# Mutating a minibinder against a DUF488 protein

A leucine sits in a loop on the target's surface, offering a hydrophobic side chain right beside a polar serine and glutamine. What should a binder bring to such mixed ground? Our target is a DUF488 domain-containing protein from Betaproteobacteria, and our starting point is a helical minibinder of 73 residues.

Target sequence: MSTVYTIGFTRKPAATFFGMLKQAGVKTVIDTRVNNISQLAGFSKREDLRYFLEAICNIDYVESKGLAPEKNILKRYQQKELTWEAYAAEYTNGLVRKNAERLVDQAIVDQGCLLCSEHFPHHCHRRLAAEYLQAHWGKTFEIRHLVDLE

Starting binder: MKNFTKKQKALLKVAAKMLGLEEPSEEMMERLKGLSLSEIVDSILEDFEEMDYGYLDELREELEEAIKEAENQ

A model of the two together, with the target as the first chain:
């Protein structure tokens, strides 16, 4: 049984974010963000995040530019030129074109966690990436979205 | 936050909350000092520009509400 997790870093305290990863048994955070060097800083800035994941949780950090959205389709979506459905199709077609399942190590994705910004997965590329990988690696590869308890 | 007006401080607190912080970080304050209200709003929104636009619209409203609330104090 293999599991890929997903998580977003916004709108939750840092203690909650790291606690959720640790409690789930995540081994590696896989950063799928286009921009991971935020100018405003916080625990999510790439260099700080890598340090905190190692120091607090003993969790590895890697980047996957292959799972990041392409900037041009993301920009069109943010300018409201694409519906979510059109954007999701374009993002997924991009994964197909680049054979994204061959750009990531399945051993790292197993008990790995796809990271993006949004606090919920339903309008986030992290869900689409997880579903894409599951479609290629089989039904025994489960997806688990880590979200705050309400 | 010596170098910020009441309205500017309100914007920084919204940004801090987005990043899981109780207070604005020193790096955040250094990056935003000397900027106008509109420049701070733009800088904050730009930092999260890859998010779904529904979530960005909510953040924009929260920033605007923070300014109005600070204005009435």

Nothing here is measured at the bench: every structure and every effect is a computed prediction. Each mutant is made from, and compared with, the best binder so far, which we call the working design.

## L19V+G54S

What's the likely effect of L19V+G54S?

Prediction: Likely no real change. In the binder's first helix, Leu19 rests against target Leu40, while the shorter valine meets neighbouring Ala41. Binder Gly54, in a loop, has no steady partner, and serine there only grazes target His123. Elsewhere, binder Glu27 leaves target Ala41, and binder Asp47 loses its hydrogen bond to the backbone of target Gln39. We keep the starting design.

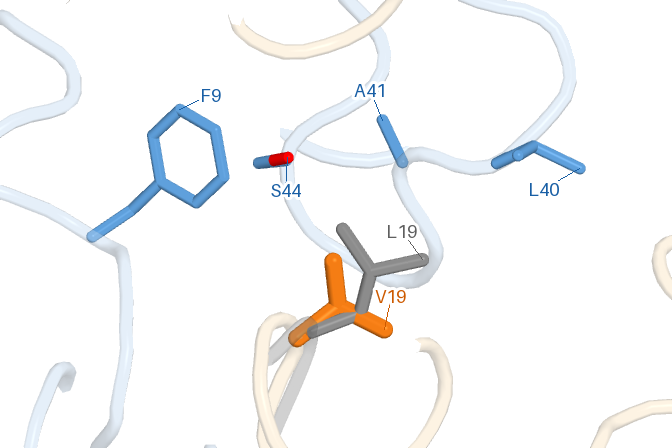
L19V beside target Phe9, Leu40 and Ala41, with the old side chain gray, the new one orange and target residues blue. In every panel, a dashed line is a polar contact in that particular model; the text goes by what most predictions agree on, which may be fewer bonds.

## D52Q+Y55F

What's the effect of D52Q+Y55F on binding?

Prediction: Negative, and strongly so. Both positions lie in the loop after the binder's third helix. Asp52 hydrogen-bonds to target Tyr77 and lies against His123, while binder Tyr55 touches target Glu118 and His119 and hydrogen-bonds to His122. Glutamine removes a charge and phenylalanine a hydroxyl, so either could disturb this polar network. The mutant cannot be placed reliably on the target, and we discard it.

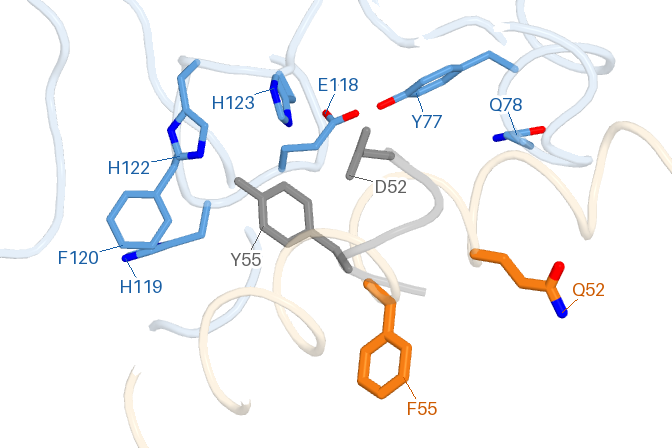
D52Q and Y55F near target Tyr77, Glu118, His119, His122 and His123.

## R31Q+M51N+Y55F

Is binding impaired by R31Q+M51N+Y55F?

Prediction: Yes, impaired. Binder Arg31, in helix 2, leans on target Gln39, and binder Met51, in helix 3, lies against target Ser117 and Glu118. Both become shorter amides, while position 55 again loses its hydroxyl. Y55F is common to this mutant and the previous one, but it never appears alone, and no dependable binding arrangement emerges to identify the cause. The working design stands.

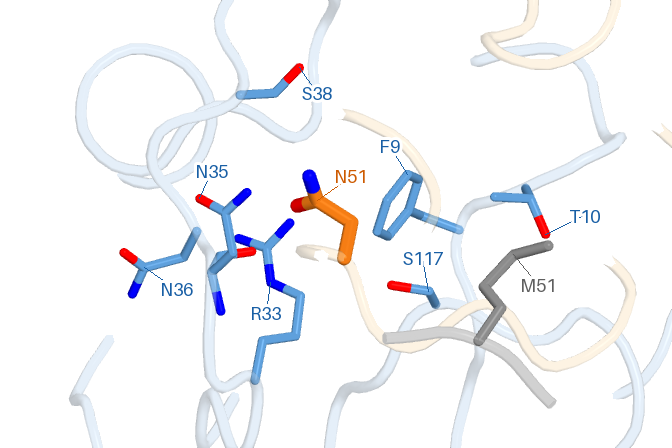
M51N laid onto the earlier design's pose, near target Phe9, Arg33, Asn35 and Ser117.

## L32I+E50F+L56F

Is the L32I+E50F+L56F mutant a stronger binder than the working design?

Prediction: No, weaker. Binder Glu50, in helix 3, sits against target Arg33 and hydrogen-bonds to the backbone of Val34 and Asn35. A phenyl ring cannot accept those bonds, which may explain the loss. However, binder Leu32 touches target Leu40, and binder Leu56 brushes target Gln78. With all three changed and the mutant's placement uncertain, we cannot separate their effects, and we keep none.

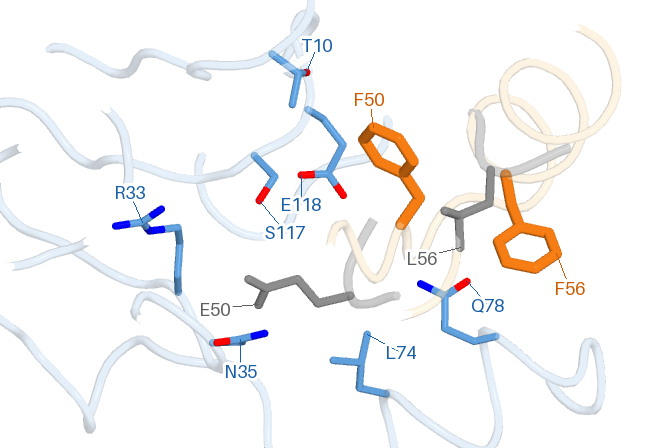
E50F and L56F laid onto the earlier design's pose, with target Arg33, Asn35, Leu74 and Gln78.

## N3G+G54S+Y55H

What's the likely effect of N3G+G54S+Y55H?

Prediction: Likely a gain in binding. Where glycine has no steady contact, binder Ser54 meets target Tyr77 and hydrogen-bonds to Glu118 through both side chain and backbone. Binder His55 stays against target Glu118, but trades the tyrosine's contacts with His119 and His122 for Tyr77 and His123, bonding to the latter's backbone. Binder position 3 stays out of the interface.

The binder also shifts on the target. Its Met51 gains target Phe9, Leu40 and Ala41, suitable company for a flexible hydrophobic chain, and its Asp52 now bonds to the backbone of target Val34 and Asn35. In exchange, binder Leu19 loosens from target Leu40, and binder Glu27 loses target Ala41 and its salt bridge to Lys45.

Since G54S brings no gain alongside L19V, the benefit may depend on the combination. All three mutations enter the working design.

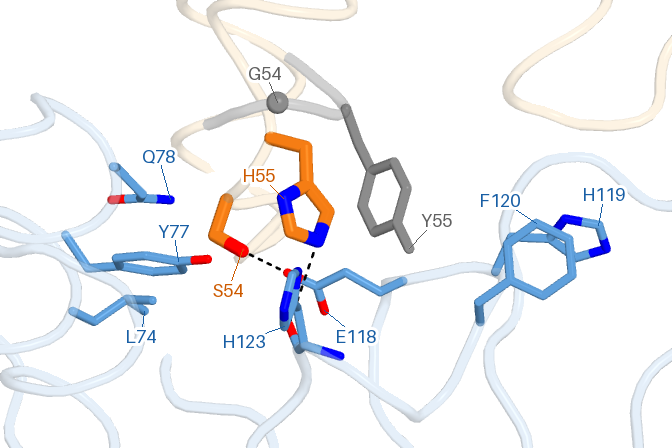
G54S and Y55H with target Tyr77, Glu118, His119 and His123.

## D52F+L59V

How does D52F+L59V affect binding?

Prediction: Negatively, by a wide margin. Binder Asp52 nestles among target Arg33, Val34, Asn35 and Leu74, where backbone amides and a nearby positive charge suit a small carboxylate. Phenylalanine is bulky and cannot replace its hydrogen bonds. Binder Leu59, in helix 4, has no steady target contact, so D52F is the likelier cause, although the mutant yields no trustworthy complex to inspect. We drop both.

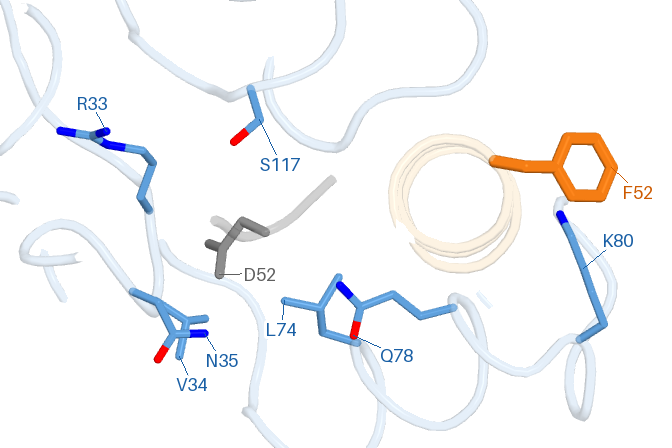
D52F laid onto the earlier design's pose, among target Arg33, Val34, Asn35 and Leu74.

## E62R

Is binding impaired by E62R?

Prediction: Yes, impaired. Glu62, in the binder's fourth helix, forms a salt bridge with target Arg11. Arginine puts a positive charge beside that positive partner, so attraction plausibly becomes repulsion. Binder Met18 also loses target Thr10, and binder Met51 loses target Leu40. Here a single mutation accounts for the result, and the glutamate stays.

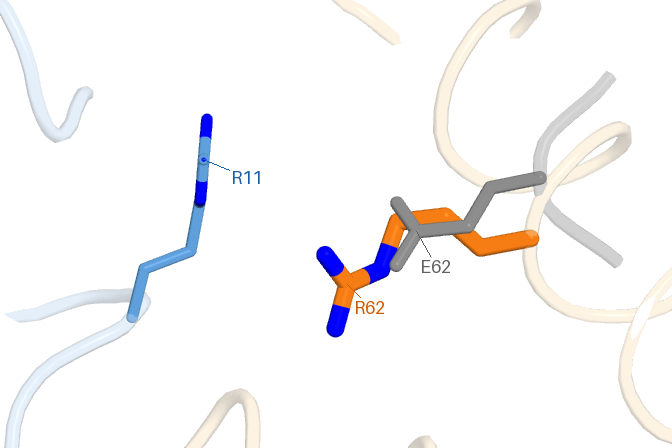
E62R beside target Arg11.

## M51D+H55D

Does M51D+H55D make a stronger binder than the working design?

Prediction: No, a much weaker one. Binder Met51 occupies the hydrophobic patch of target Phe9, Leu40 and Ala41, where burying a carboxylate should be costly. Binder His55 lies against target Glu118, which could repel a new aspartate. Either explanation is plausible, but the mutant has no reliable bound structure to decide between them. Neither mutation is kept.

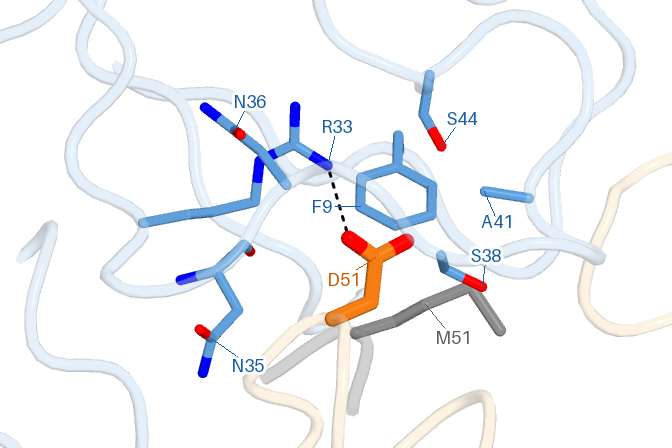
M51D near target Phe9, Arg33, Ser38 and Ala41.

## E27A

What's the likely effect of E27A?

Prediction: Likely no real change. Since the shift, Glu27 in the binder's second helix only skims target Gln39, and alanine makes no steady contact at all. With its salt bridge already gone, the glutamate apparently has little left to lose. The working design retains Glu27.

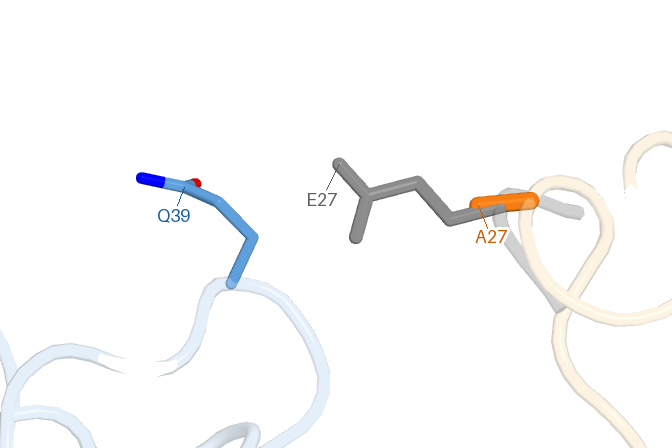
E27A near target Gln39.

## E27K+D47E+F48H

What's the effect of E27K+D47E+F48H on binding?

Prediction: Negative, and heavily so. In helix 3, binder Asp47 lies against target Leu40, and binder Phe48 lightly touches target Thr10. The mutant lengthens the first, makes the second more polar and reverses the charge at position 27. No convincing complex results, and these modest contacts do not explain so large a loss. We leave all three behind.

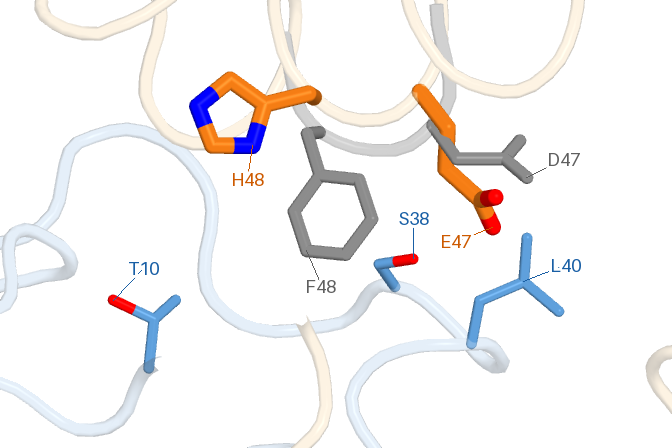
D47E and F48H laid onto the earlier design's pose, beside target Thr10, Ser38 and Leu40.

## M29K

Is binding impaired by M29K?

Prediction: No, it's preserved. Neither methionine nor lysine at this position in the binder's second helix has a steady partner on the target, which probably explains why a new charge is tolerated. The working design is unchanged.

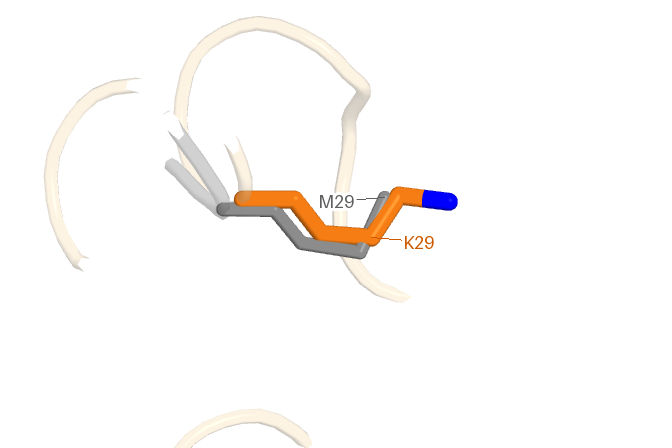
M29K, with no target residue close enough to draw.

## L32Y+I67V

Is the L32Y+I67V mutant a stronger binder than the working design?

Prediction: Yes, stronger. Binder Leu32, in helix 2, has no steady contact at this stage, whereas the larger tyrosine just reaches target Leu40. Binder position 67, in helix 4, is outside the interface before and after. Meanwhile, binder His55 loses its packing against target Glu118 and its bond to the His123 backbone. The contacts do not account for the gain, and neither mutation is tested alone. Both are carried forward.

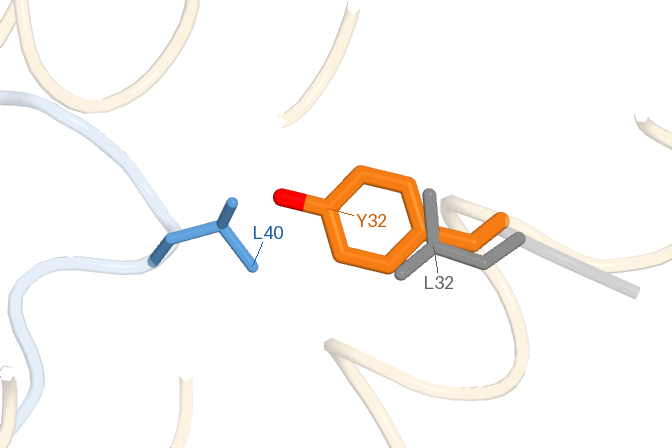
L32Y beside target Leu40.

## G20T+D52N

What's the likely effect of G20T+D52N?

Prediction: Likely a large loss in binding. Asparagine keeps roughly the shape of binder Asp52 but removes its charge beside target Arg33 and may weaken its bonds to the Val34 and Asn35 backbone. Yet binder Gly20, in a loop grazing target Lys12 and Pro13, may also be a poor place for a branched side chain. The mutant's placement is too uncertain to settle the matter, and we keep both original residues.

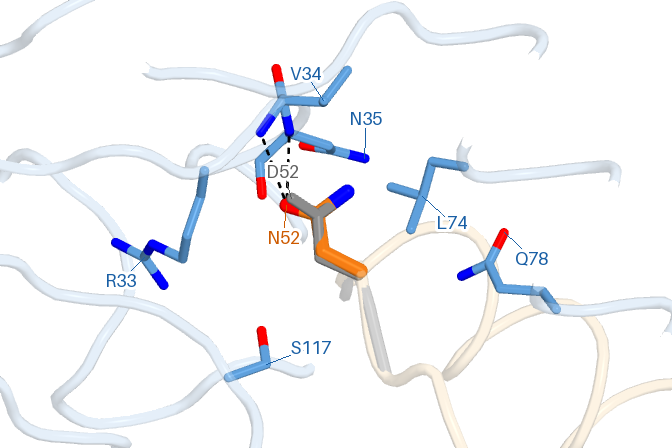
D52N among target Arg33, Val34, Asn35 and Leu74.

## R31F+D57E

What does R31F+D57E mean for binding?

Prediction: Loss, and a large one. Binder Arg31 now rests on target Leu40, a contact that phenylalanine fails to keep despite being hydrophobic. In helix 4, binder position 57 touches target Lys80 with either acid. Binder Glu58 even gains a salt bridge to that lysine, and binder His55 gains target Tyr77 and Glu118. Losing the arginine may matter, but the contacts leave the size of the drop unexplained. The working design stands.

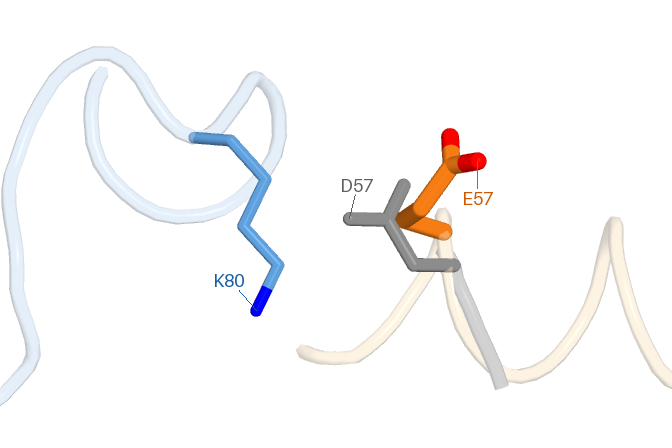
D57E beside target Lys80.

## E49D

Is binding impaired by E49D?

Prediction: Yes, severely. Glu49, in the binder's third helix, hydrogen-bonds through its backbone to target Gln78. Aspartate, one carbon shorter, also bonds to Gln78 and adds a salt bridge with target Lys75, while binder Leu19 and His55 gain packing. These contacts do not explain the loss, which warns us against judging a design by added interactions alone. Glu49 stays.

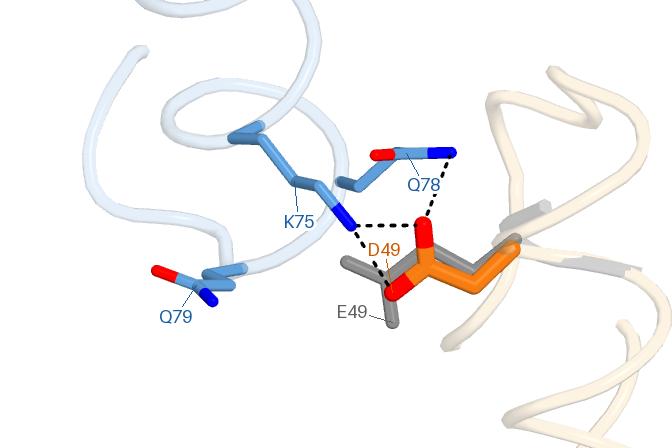
E49D with target Lys75, Gln78 and Gln79.

## L19V

Is the L19V mutant a stronger binder than the working design?

Prediction: Yes, stronger. Binder Leu19 makes only glancing contact with target Phe9, Lys12, Leu40 and Phe43. The compact valine settles against target Ala41, and binder Tyr53 gains a hydrogen bond to target Arg11.

Recall that valine also reaches Ala41 in L19V+G54S, without benefit. There it replaces a leucine well seated on Leu40, and here a loosely seated one, so its value probably depends on the surrounding interface. L19V joins the working design.

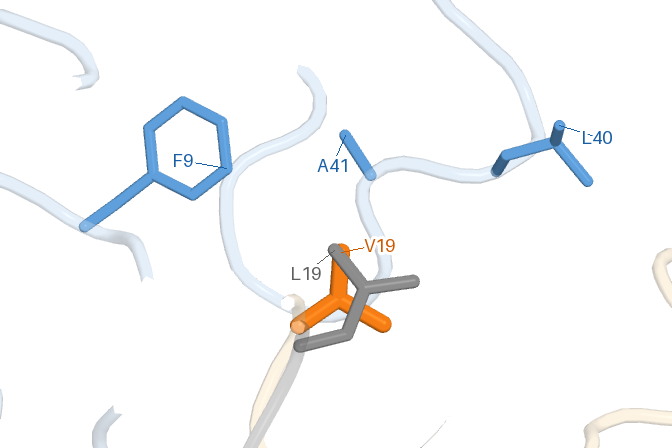
L19V beside target Phe9, Leu40 and Ala41.

## K9R

What's the likely effect of K9R?

Prediction: Likely no real change. The swap preserves a positive charge in the binder's first helix, and neither side chain steadily engages the target. We keep Lys9.

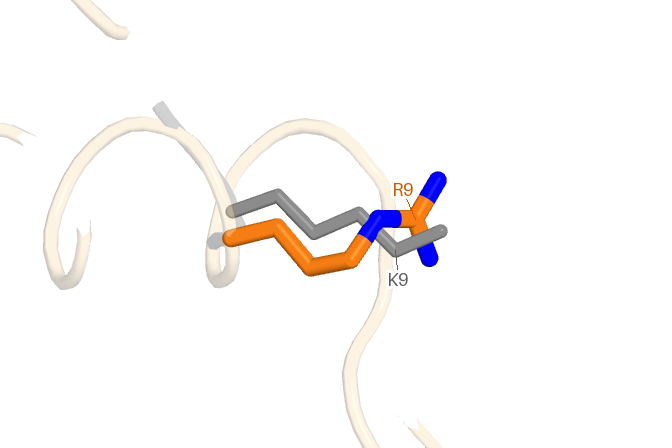
K9R, with no target residue near enough to show.

## What this target wants

The best design overall carries N3G+L19V+L32Y+G54S+Y55H+I67V. Its interface is confidently modelled, and its predicted binding is far better than that of the starting design.

Final binder: MKGFTKKQKALLKVAAKMVGLEEPSEEMMERYKGLSLSEIVDSILEDFEEMDYSHLDELREELEEAVKEAENQ

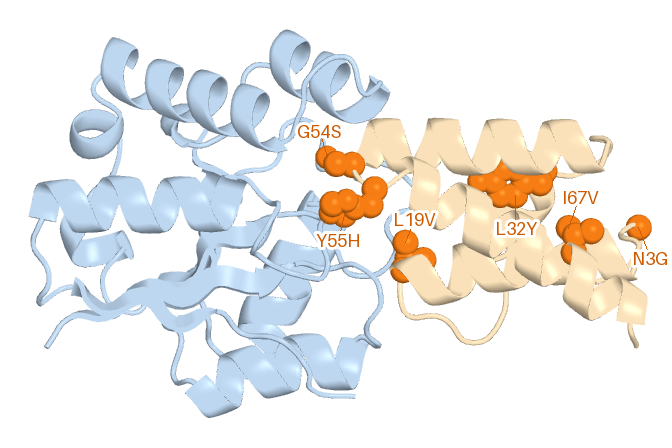
The final complex, with the target pale blue, the binder pale orange and the side chains that differ from the start as orange spheres.

The predictions favor an interface centred on binder positions 49 to 54. Position 51 suits a flexible hydrophobic side chain against target Phe9, Leu40 and Ala41. Position 52 suits aspartate, beside target Arg33 and bonded to the Val34 and Asn35 backbone. Binder Tyr53 hydrogen-bonds to target Arg11, and the small hydroxyl side chain of binder Ser54 reaches target Glu118. At position 49, next to target Gln78 and Gln79, glutamate is strongly preferred to aspartate.

Around this centre, the predictions favor a compact valine at binder position 19 against target Ala41, and an acid at position 62 facing target Arg11, whose backbone also bonds to that of binder Met18. Binder Arg31 and Asp47 flank target Leu40, the leucine we began with.

The clearest things to avoid are arginine at binder position 62 and a shorter acid at 49. Mutants that make position 51 polar or replace Asp52 or Arg31 are also predicted to bind worse, though each carries other mutations, so those cautions remain inferences.